Side-chain edits in an antibody Fv against a bacterial transcriptional regulator

An asparagine in a loop between a helix and a strand marked the centre of the site on the target, a bacterial transcriptional regulator. The binder was an antibody Fv.

Target sequence: MASSEFSAQAIRIFKALSDPTRYQMVRMLLNCNELGCVEFEKAFELSKPAMSHHYRVLENAGLLSSRKEGAYVYFRLDKERLERFLPGFDQAHL

Starting binder: VH: EVQLVESGGGLVQPGGSLRLSCAASGFDIGNYNIHWVRQAPGKGLEWVASINPFVDVKYYADSVKGRFTISADTSKNTAYLQMNSLRAEDTAVYYCARDYYLSGGRFDYWGQGTLVTVSS VL: DIQMTQSPSSLSASVGDRVTITCRASQSIRSGLAWYQQKPGKAPKLLIYSASRLQSGVPSRFSGSRSGTDFTLTISSLQPEDFATYYCQQNYGNKYTFGQGTKVEIK

Computed backbone of the complex, before any changes:
């Protein structure tokens, strides 16, 4: 009986995914274990501050996590969380 | 049903080239990672290359980087491994495999393999 | 570079035995590990993914577990069809590494 807590988290996820850029970022990560910031910058041709906004929104929704390796940042999608709140999201694109 | 069929193996001299094909049926390769894994006679499995056709991102093992190129033609539902500057140590059975896209590294379907022999 | 140390390299066992095979990762890979079975002349077959999840159609006598960077494949009661070579595979990053394999032979 945590329906209100579930709804609050779901709304945060829906808001994060309502942007075309962030939606595509999630799709790119569905078939990857991780992607570096360089790959996202190539795909979208956005400034680093603009990309940082998108990373932050997805991270705040709990969909994206990051790690550093030297000067490079790598991102991973929480696929289990995505499936919990959006069952079959991956299959909608097959 | 889901199938992967490799072809293009054979005997080649050192320094030569071969192109392997992995014809897929029962699924659209544009939605899955495709991998090449090789096995030298009497030896273990070695991952060689991967392609994510959705975003056209490619990864290679250090042992083949710069010599091998993985690609996909989604209109033919076929992946390829172009092998250049072949060496004796590249002699192996080459498998292609599909990666189940939610799990990463879940190679749930494999082809039968195609033998590449690099010998003088 | 993530290295996988698989042990033992071979073992002999009888039908009905409990068999345990281990892999150790050189760094944390979380649950990014799969187990494959390979019989001579055949392609590998996926048994376990995400360290402990059983692939569809694989008998329940197979199980996987994780303790830190140590991963274990267990066959609870070995059957005649289980004599094969077993490989672990790390899949945490975008470059994959297989263990060197464990050959399970008839005693």
């Amino acid at each position: 009986m945590a329906s209100s807590e579930f709804s609050a988290q779901a709304i945060r996820i829906f808001k994060a995914l309502s942007d075309p850029t962030r939606y595509q970022m999630v799709r790119m990560l569905l078939n990857c274990n991780e992607l570096g910031c360089v790959e996202f910058e190539k795909a979208f041709e956005l400034s680093k501050p603009a990309m940082s906004h998108h990373y932050r929104v997805l991270e705040n929704a709990g969909l994206l996590s990051s790690r550093k390796e030297g000067a490079y940042v790598y991102f991973r999608l929480d696929k289990e969380r995505l499936e919990r709140f959006l069952p079959g999201f991956d299959q909608a694109h097959l | 049903e889901v199938q992967l069929v490799e072809s293009g193996g054979g005997l080649v001299q050192p320094g030569g080239s071969l192109r392997l094909s992995c014809a897929a049926s029962g699924f659209d390769i544009g939605n899955y990672n495709i991998h090449w894994v090789r096995q030298a006679p009497g030896k273990g499995l070695e991952w060689v290359a991967s392609i994510n056709p959705f975003v056209d991102v490619k990864y290679y093992a250090d042992s083949v980087k710069g010599r091998f190129t993985i690609s996909a033609d989604t209109s033919k539902n076929t992946a390829y491994l172009q092998m250049n500057s072949l060496r004796a140590e590249d002699t192996a059975v080459y498998y292609c495999a599909r990666d189940y896209y939610l799990s990463g590294g879940r190679f749930d379907y494999w082809g039968q393999g195609t033998l590449v022999t690099v010998s003088s | 570079d993530i290295q996988m140390t698989q042990s033992p390299s071979s073992l002999s066992a009888s039908v009905g035995d409990r068999v345990t095979i281990t892999c150790r990762a050189s760094q944390s890979i979380r649950s990014g590990l799969a187990w494959y079975q390979q019989k001579p002349g055949k392609a590998p077959k996926l048994l376990i993914y995400s360290a402990s999840r059983l692939q569809s159609g694989v008998p329940s006598r197979f199980s996987g577990s994780r303790s830190g960077t140590d991963f274990t494949l267990t066959i609870s009661s070995l059957q005649p069809e289980d004599f094969a070579t077993y490989y672990c595979q790390q899949n945490y990053g975008n470059k994959y590494t297989f263990g060197q394999g464990t050959k399970v032979e008839i005693k």

Binder residues carry H: (heavy) or L: (light), target residues have no prefix, and numbering is sequential along each chain. All structures, and all judgements of whether binding rose or fell, were computed rather than measured. Initially, CDR-L3 hydrogen-bonded to that asparagine, Asn33, and to Glu34 and Arg76, while the heavy chain met the helix bearing Arg27, Met28 and Asn31.

Step 1, H:N33A/H:S103R, likely beat the starting design on binding. H:Ser103 had made no steady contact, whereas arginine formed salt bridges with Glu83 and Asp90. Pairing with these acids probably outweighed the lost hydrogen bond from H:Asn33 to the Asn31 backbone, although neither edit was tested alone. Both were kept.

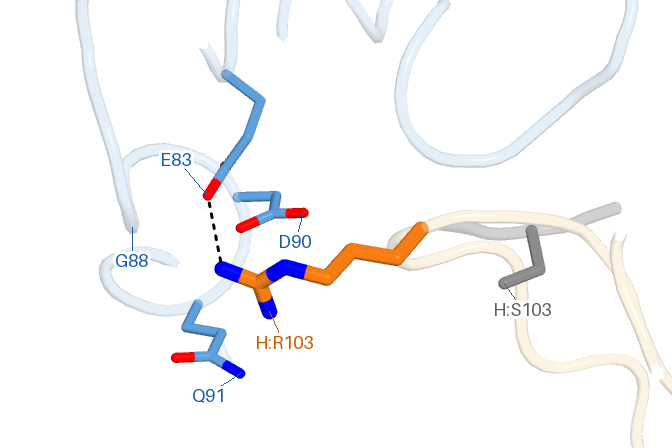
H:S103R near Glu83 and Asp90, with the old side chain gray, the new one orange and target residues blue. Throughout, dashed lines are the polar contacts of just the one model drawn; the text counts only contacts that most of the models share.

In step 2, H:Y100F/H:R103L/L:Y92A was predicted to make the binder far less sticky than the best design so far. No reliable complex emerged, and the edits were dropped. Leucine could not replace the salt bridges of H:Arg103, and alanine lacked the ring that L:Tyr92 laid against Arg76. H:Tyr100 had only grazed Leu94.

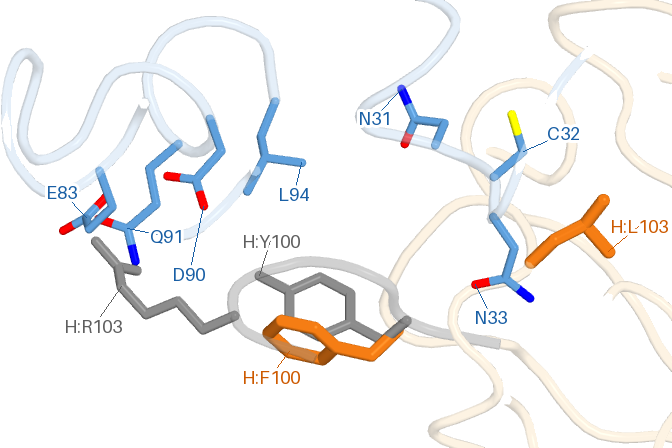
H:R103L/H:Y100F overlaid on the earlier pose, near Glu83, Asp90 and Leu94.

Step 3 examined H:N31D/H:G105P/L:K95I, which enhanced predicted binding and was retained. H:Asp31 hydrogen-bonded through its backbone to the target's Asn31, previously only brushed. H:Pro105 came lightly against Asn33 and may have stiffened CDR-H3. L:Ile95, like the lysine, made no steady contact, and H:Phe54 lost its packing against Met28.

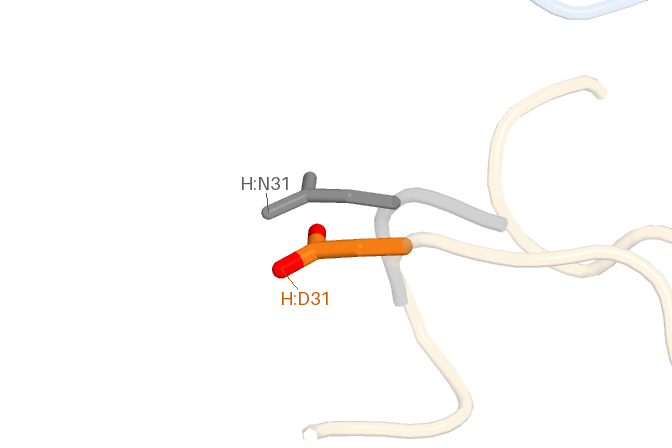
Close-up of H:N31D, with no target residue drawn.

With H:V57P/L:G93P in step 4, the binder plausibly bound far worse, and the pair was rejected. H:Val57 had rested against Glu39, and the L:Gly93 backbone had hydrogen-bonded to Asn33. Proline restricts the backbone and lacks an amide hydrogen, which may explain why no convincing pose was found.

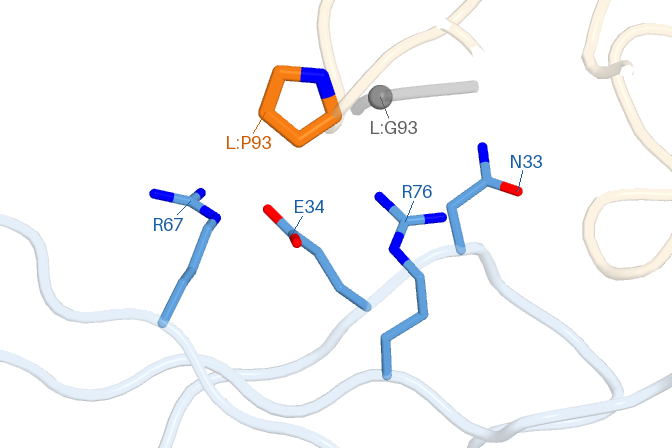
L:G93P overlaid on the earlier pose, near Asn33, Glu34 and Arg76.

Given H:G30S/H:K58T/H:Y100E in step 5, the complex was expected to be more stable, and the edits were adopted. None of these positions held a steady contact before or after, so the contacts did not readily explain the gain. Elsewhere, H:Tyr101 settled against Asn33, and L:Arg30 approached the similarly charged Arg76.

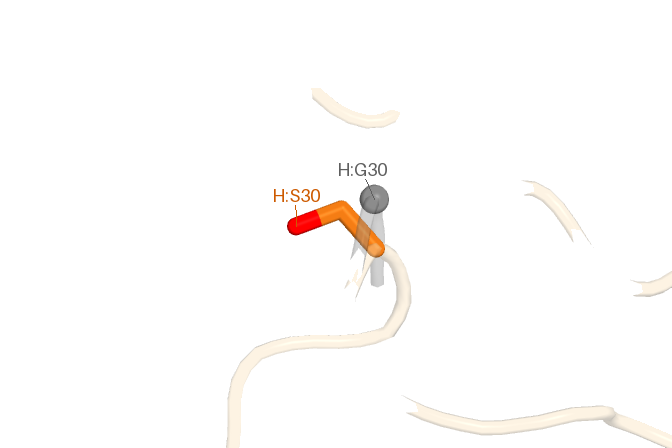
Close-up of H:G30S, with no target residue drawn.

Against the best design so far, step 6, H:D31E/H:Y59V/H:L102M, likely lost heavily on binding. It gave no dependable pose and was discarded. H:Leu102 had packed against Asp90 and Leu94, where flexible methionine may have fitted less snugly. The loss could also have involved H:Asp31, which had bonded to Asn31, or H:Tyr59, which had grazed Glu34.

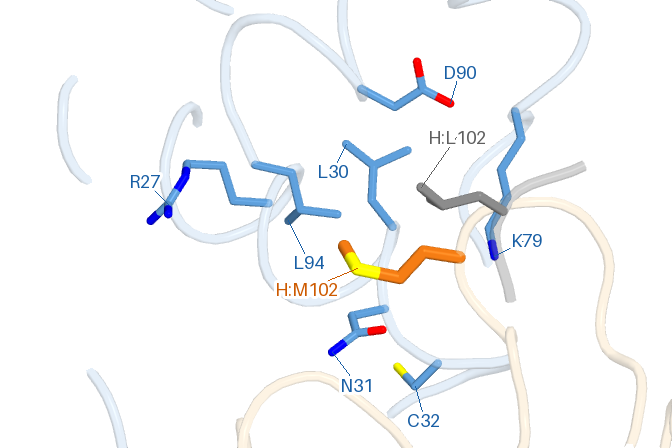
H:L102M overlaid on the earlier pose, near Leu30, Asp90 and Leu94.

In step 7, H:N52E/H:F54V/H:Y101I left the binder far less sticky in the prediction and was set aside. H:Asn52 had hydrogen-bonded to the Asn31 backbone, H:Phe54 had covered Arg27, Met28, Asn31 and Leu94, and H:Tyr101 had lain along Asn31, Cys32 and Asn33. The Fv now docked differently, with H:Glu52 bonded to His53 and the smaller side chains barely engaged, suggesting that the original trio helped hold it in place.

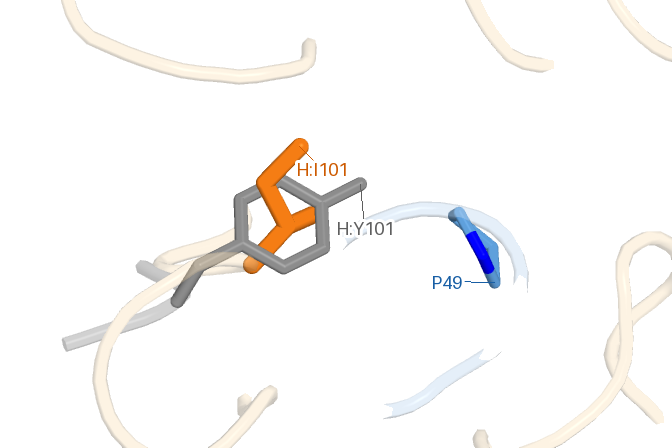
H:Y101I near Pro49, with the old binder overlaid on the new pose.

Step 8 tested H:Y32K/H:P53T/H:D99G, which improved computed binding and was carried forward. H:Tyr32 had skimmed Asn31, but none of the new residues touched the target steadily, so any benefit was presumably indirect. H:Leu102 shifted from Asp90 to the more compatible, nonpolar Leu30, and H:Pro105 packed against Asn33. L:Asn94 regained a hydrogen bond to the Glu34 backbone, while L:Tyr96 lost one to Asn33.

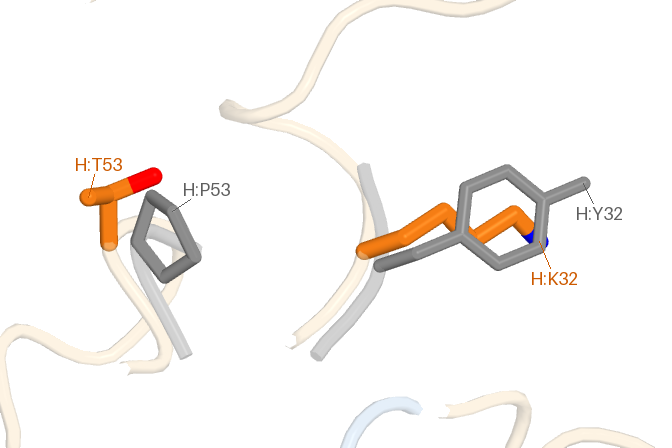
Close-up of H:Y32K/H:P53T, with no target residue drawn.

Carrying H:Y101F/L:Y92G/L:N94A in step 9, the binder plausibly bound far more weakly. No credible pose resulted, and the edits were abandoned. They removed the H:Tyr101 hydroxyl beside the asparagine loop, the ring against Arg76 and the amide bonded to Glu34. These losses could not be separated.

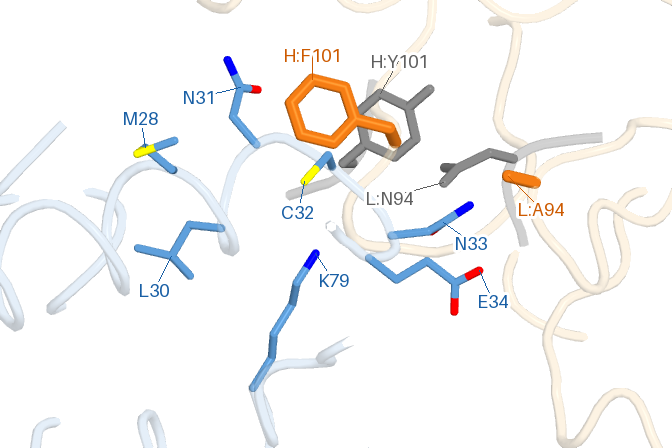
H:Y101F/L:N94A overlaid on the earlier pose, near Asn31, Cys32, Asn33 and Glu34.

With H:N52E/L:R30Q/L:G93S in step 10, the modelled complex was far less stable, so the set was rejected. H:Glu52 reached Cys32 and the Asn33 backbone instead of Asn31, and H:Phe54 slipped off Arg27 and Leu94. L:Ser93 lost the glycine's backbone bond to Asn33. Removing the like charge near Arg76 with L:Gln30 apparently did not compensate.

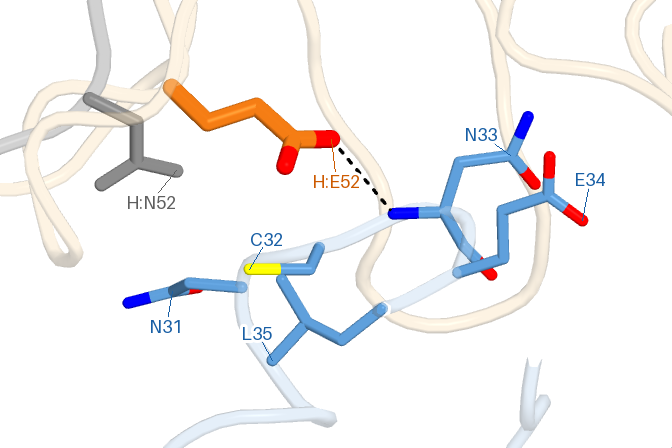
H:N52E near Asn31, Cys32 and Asn33.

Step 11, H:Y101V/H:L102V/L:G93Y, likely trailed the best design so far by a wide margin on binding and was dropped. H:Val101 retained only Asn31, and H:Val102 gave up Leu30 and Leu94 for a faint touch on Asp90. Both valines seemed too short, although L:Tyr93 preserved the backbone bond to Asn33 and added packing against Arg67.

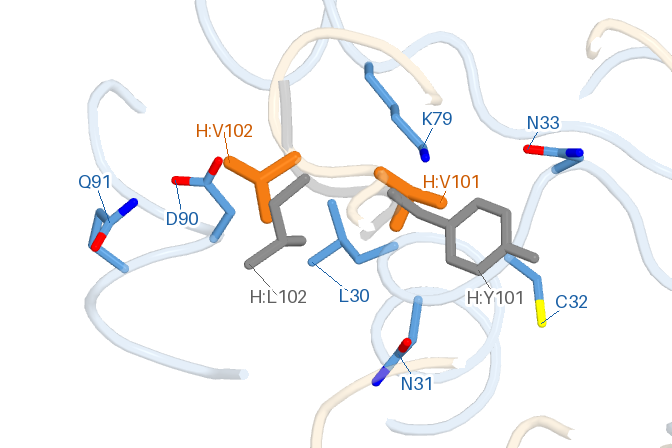
H:Y101V/H:L102V near Leu30, Asn31, Cys32 and Asp90.

In step 12, H:F54Y/L:N94L/L:Y96W was predicted to make the binder much less sticky. It produced no trustworthy complex and was not kept. Tyrosine added a hydroxyl where H:Phe54 met the nonpolar Met28 and Leu94, and leucine could not reproduce the side-chain bond to Glu34. Tryptophan added bulk where L:Tyr96 had just reached Asn33.

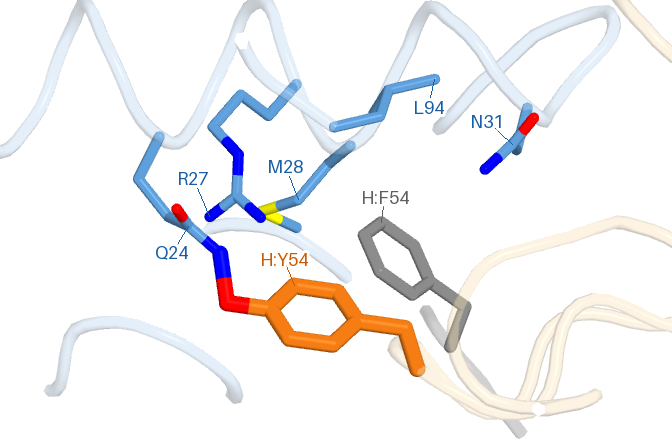
H:F54Y near Arg27, Met28, Asn31 and Leu94.

Step 13 examined H:V55L/H:Y101R/L:R30K, which sharply diminished predicted binding and was discarded. With no reliable pose, the cause was uncertain. Leucine may have crowded Met28 and Leu35, where H:Val55 had fitted, and arginine replaced the ring along the asparagine loop with a flexible, charged chain. Lysine preserved the positive charge near Arg76.

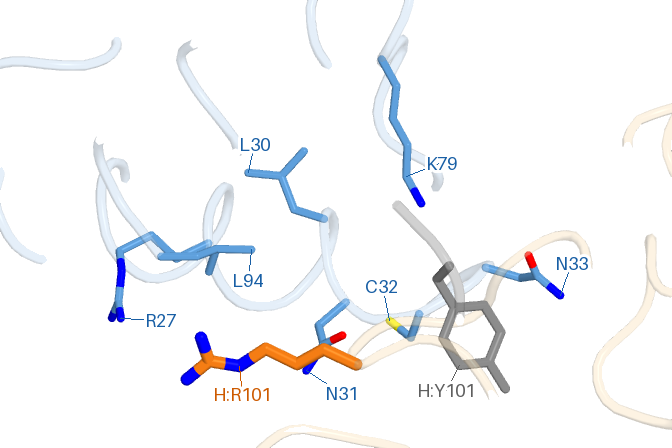
H:Y101R overlaid on the earlier pose, near Asn31, Cys32 and Asn33.

With H:Y101E/H:P105G/L:N94S in step 14, the binder plausibly bound far worse. Its placement was unresolved, and the edits were rejected. Both H:Tyr101 and H:Pro105 had packed against Asn33, and glutamate and glycine offered neither ring. Serine was perhaps too short to bond to Glu34.

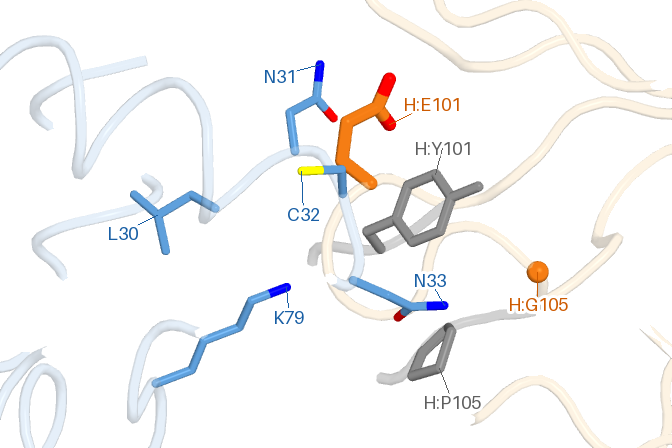
H:Y101E/H:P105G overlaid on the earlier pose, near Asn31, Cys32 and Asn33.

Given H:F54R/H:Y101I/L:Y92L in step 15, the complex was expected to be far less stable, and the set was dropped. H:Arg54 lost the packing against Met28 and Leu94 and faced Arg27, probably repelling it. H:Ile101 no longer reached Asn33. L:Leu92 still engaged Arg76 but lost its backbone bond to Asn33.

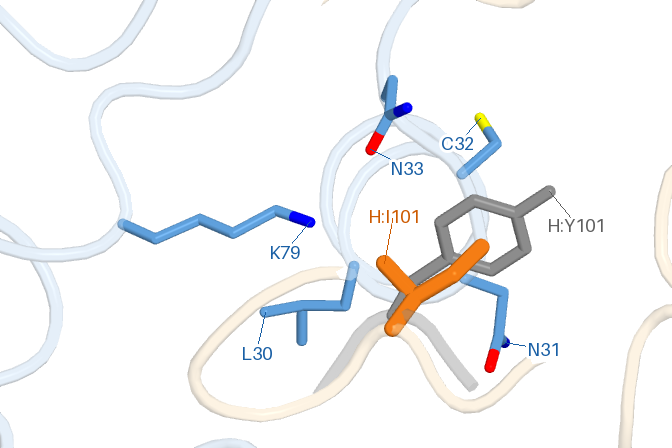
H:Y101I near Asn31, Cys32 and Asn33.

Against the best design so far, step 16, H:K32Y/H:F54M/L:N94S, likely lost substantially on binding and was set aside. H:Met54 kept only Arg27 of the patch that phenylalanine had covered, and L:Ser94 merely brushed Glu34. The restored H:Tyr32 grazed Asn31, and H:Leu102 left Leu94 for Asp90. New hydrogen bonds from H:Ser30 to Asn31 and H:Asp31 to His93 apparently fell short of offsetting this.

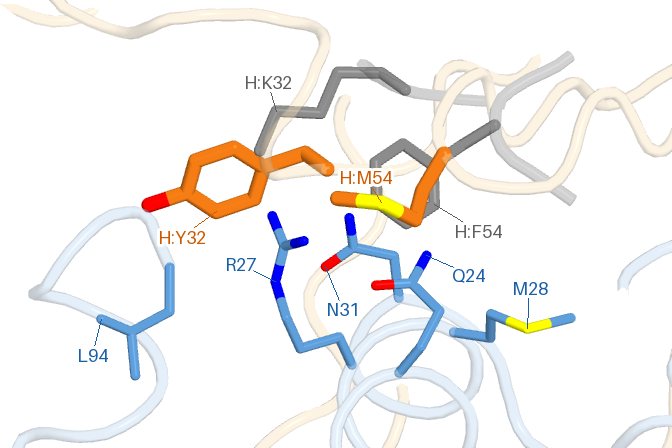
H:F54M/H:K32Y near Arg27, Met28, Asn31 and Leu94.

The best design overall came from step 8 and included the edits of steps 1, 3 and 5. It had a confidently modelled interface and was predicted to bind far better than the start.

Final binder: VH: EVQLVESGGGLVQPGGSLRLSCAASGFDISDKAIHWVRQAPGKGLEWVASINTFVDVTYYADSVKGRFTISADTSKNTAYLQMNSLRAEDTAVYYCARGEYLRGPRFDYWGQGTLVTVSS VL: DIQMTQSPSSLSASVGDRVTITCRASQSIRSGLAWYQQKPGKAPKLLIYSASRLQSGVPSRFSGSRSGTDFTLTISSLQPEDFATYYCQQNYGNIYTFGQGTKVEIK

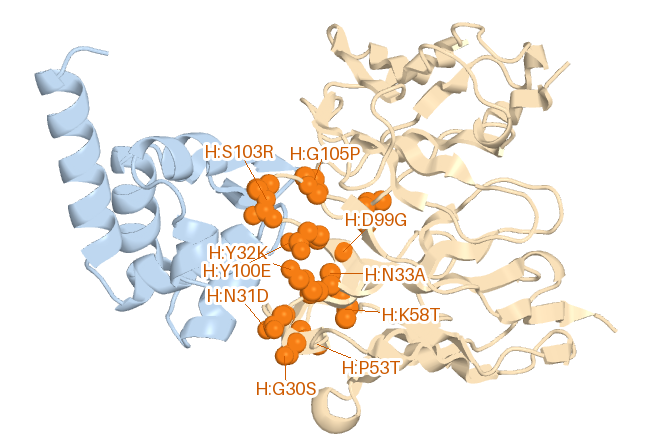
The final complex, with the target pale blue, the binder pale orange and side chains that differ from the start as orange spheres.

Because edits came in groups, preferences at single positions remained inferences. The predictions favored a binder that surrounded the target's Asn31 to Glu34 stretch with rings and hydrogen bonds. H:Tyr101 and H:Pro105 supplied the packing, the amides of H:Asn52 and L:Asn94 bonded to the target backbone, and the backbone of L:Asn91, L:Tyr92 and L:Gly93 held Asn33. Around this core they favored phenylalanine at H:54 over Arg27, Met28 and Leu94, compact valines at H:55 and H:57, leucine at H:102 against Leu30 and Leu94, arginine at H:103 opposite Asp90, and tyrosine at L:92 against Arg76.

Every variant that replaced H:Phe54, H:Tyr101, L:Tyr92 or L:Asn94 was predicted to bind far worse. The predictions also argued against glutamate at H:52, positive charge facing Arg27, proline in the bonding stretch of CDR-L3 and shorter side chains at H:102. They favored preserving the core and editing positions with little direct contact, especially where a charge could reach the target's acidic edge.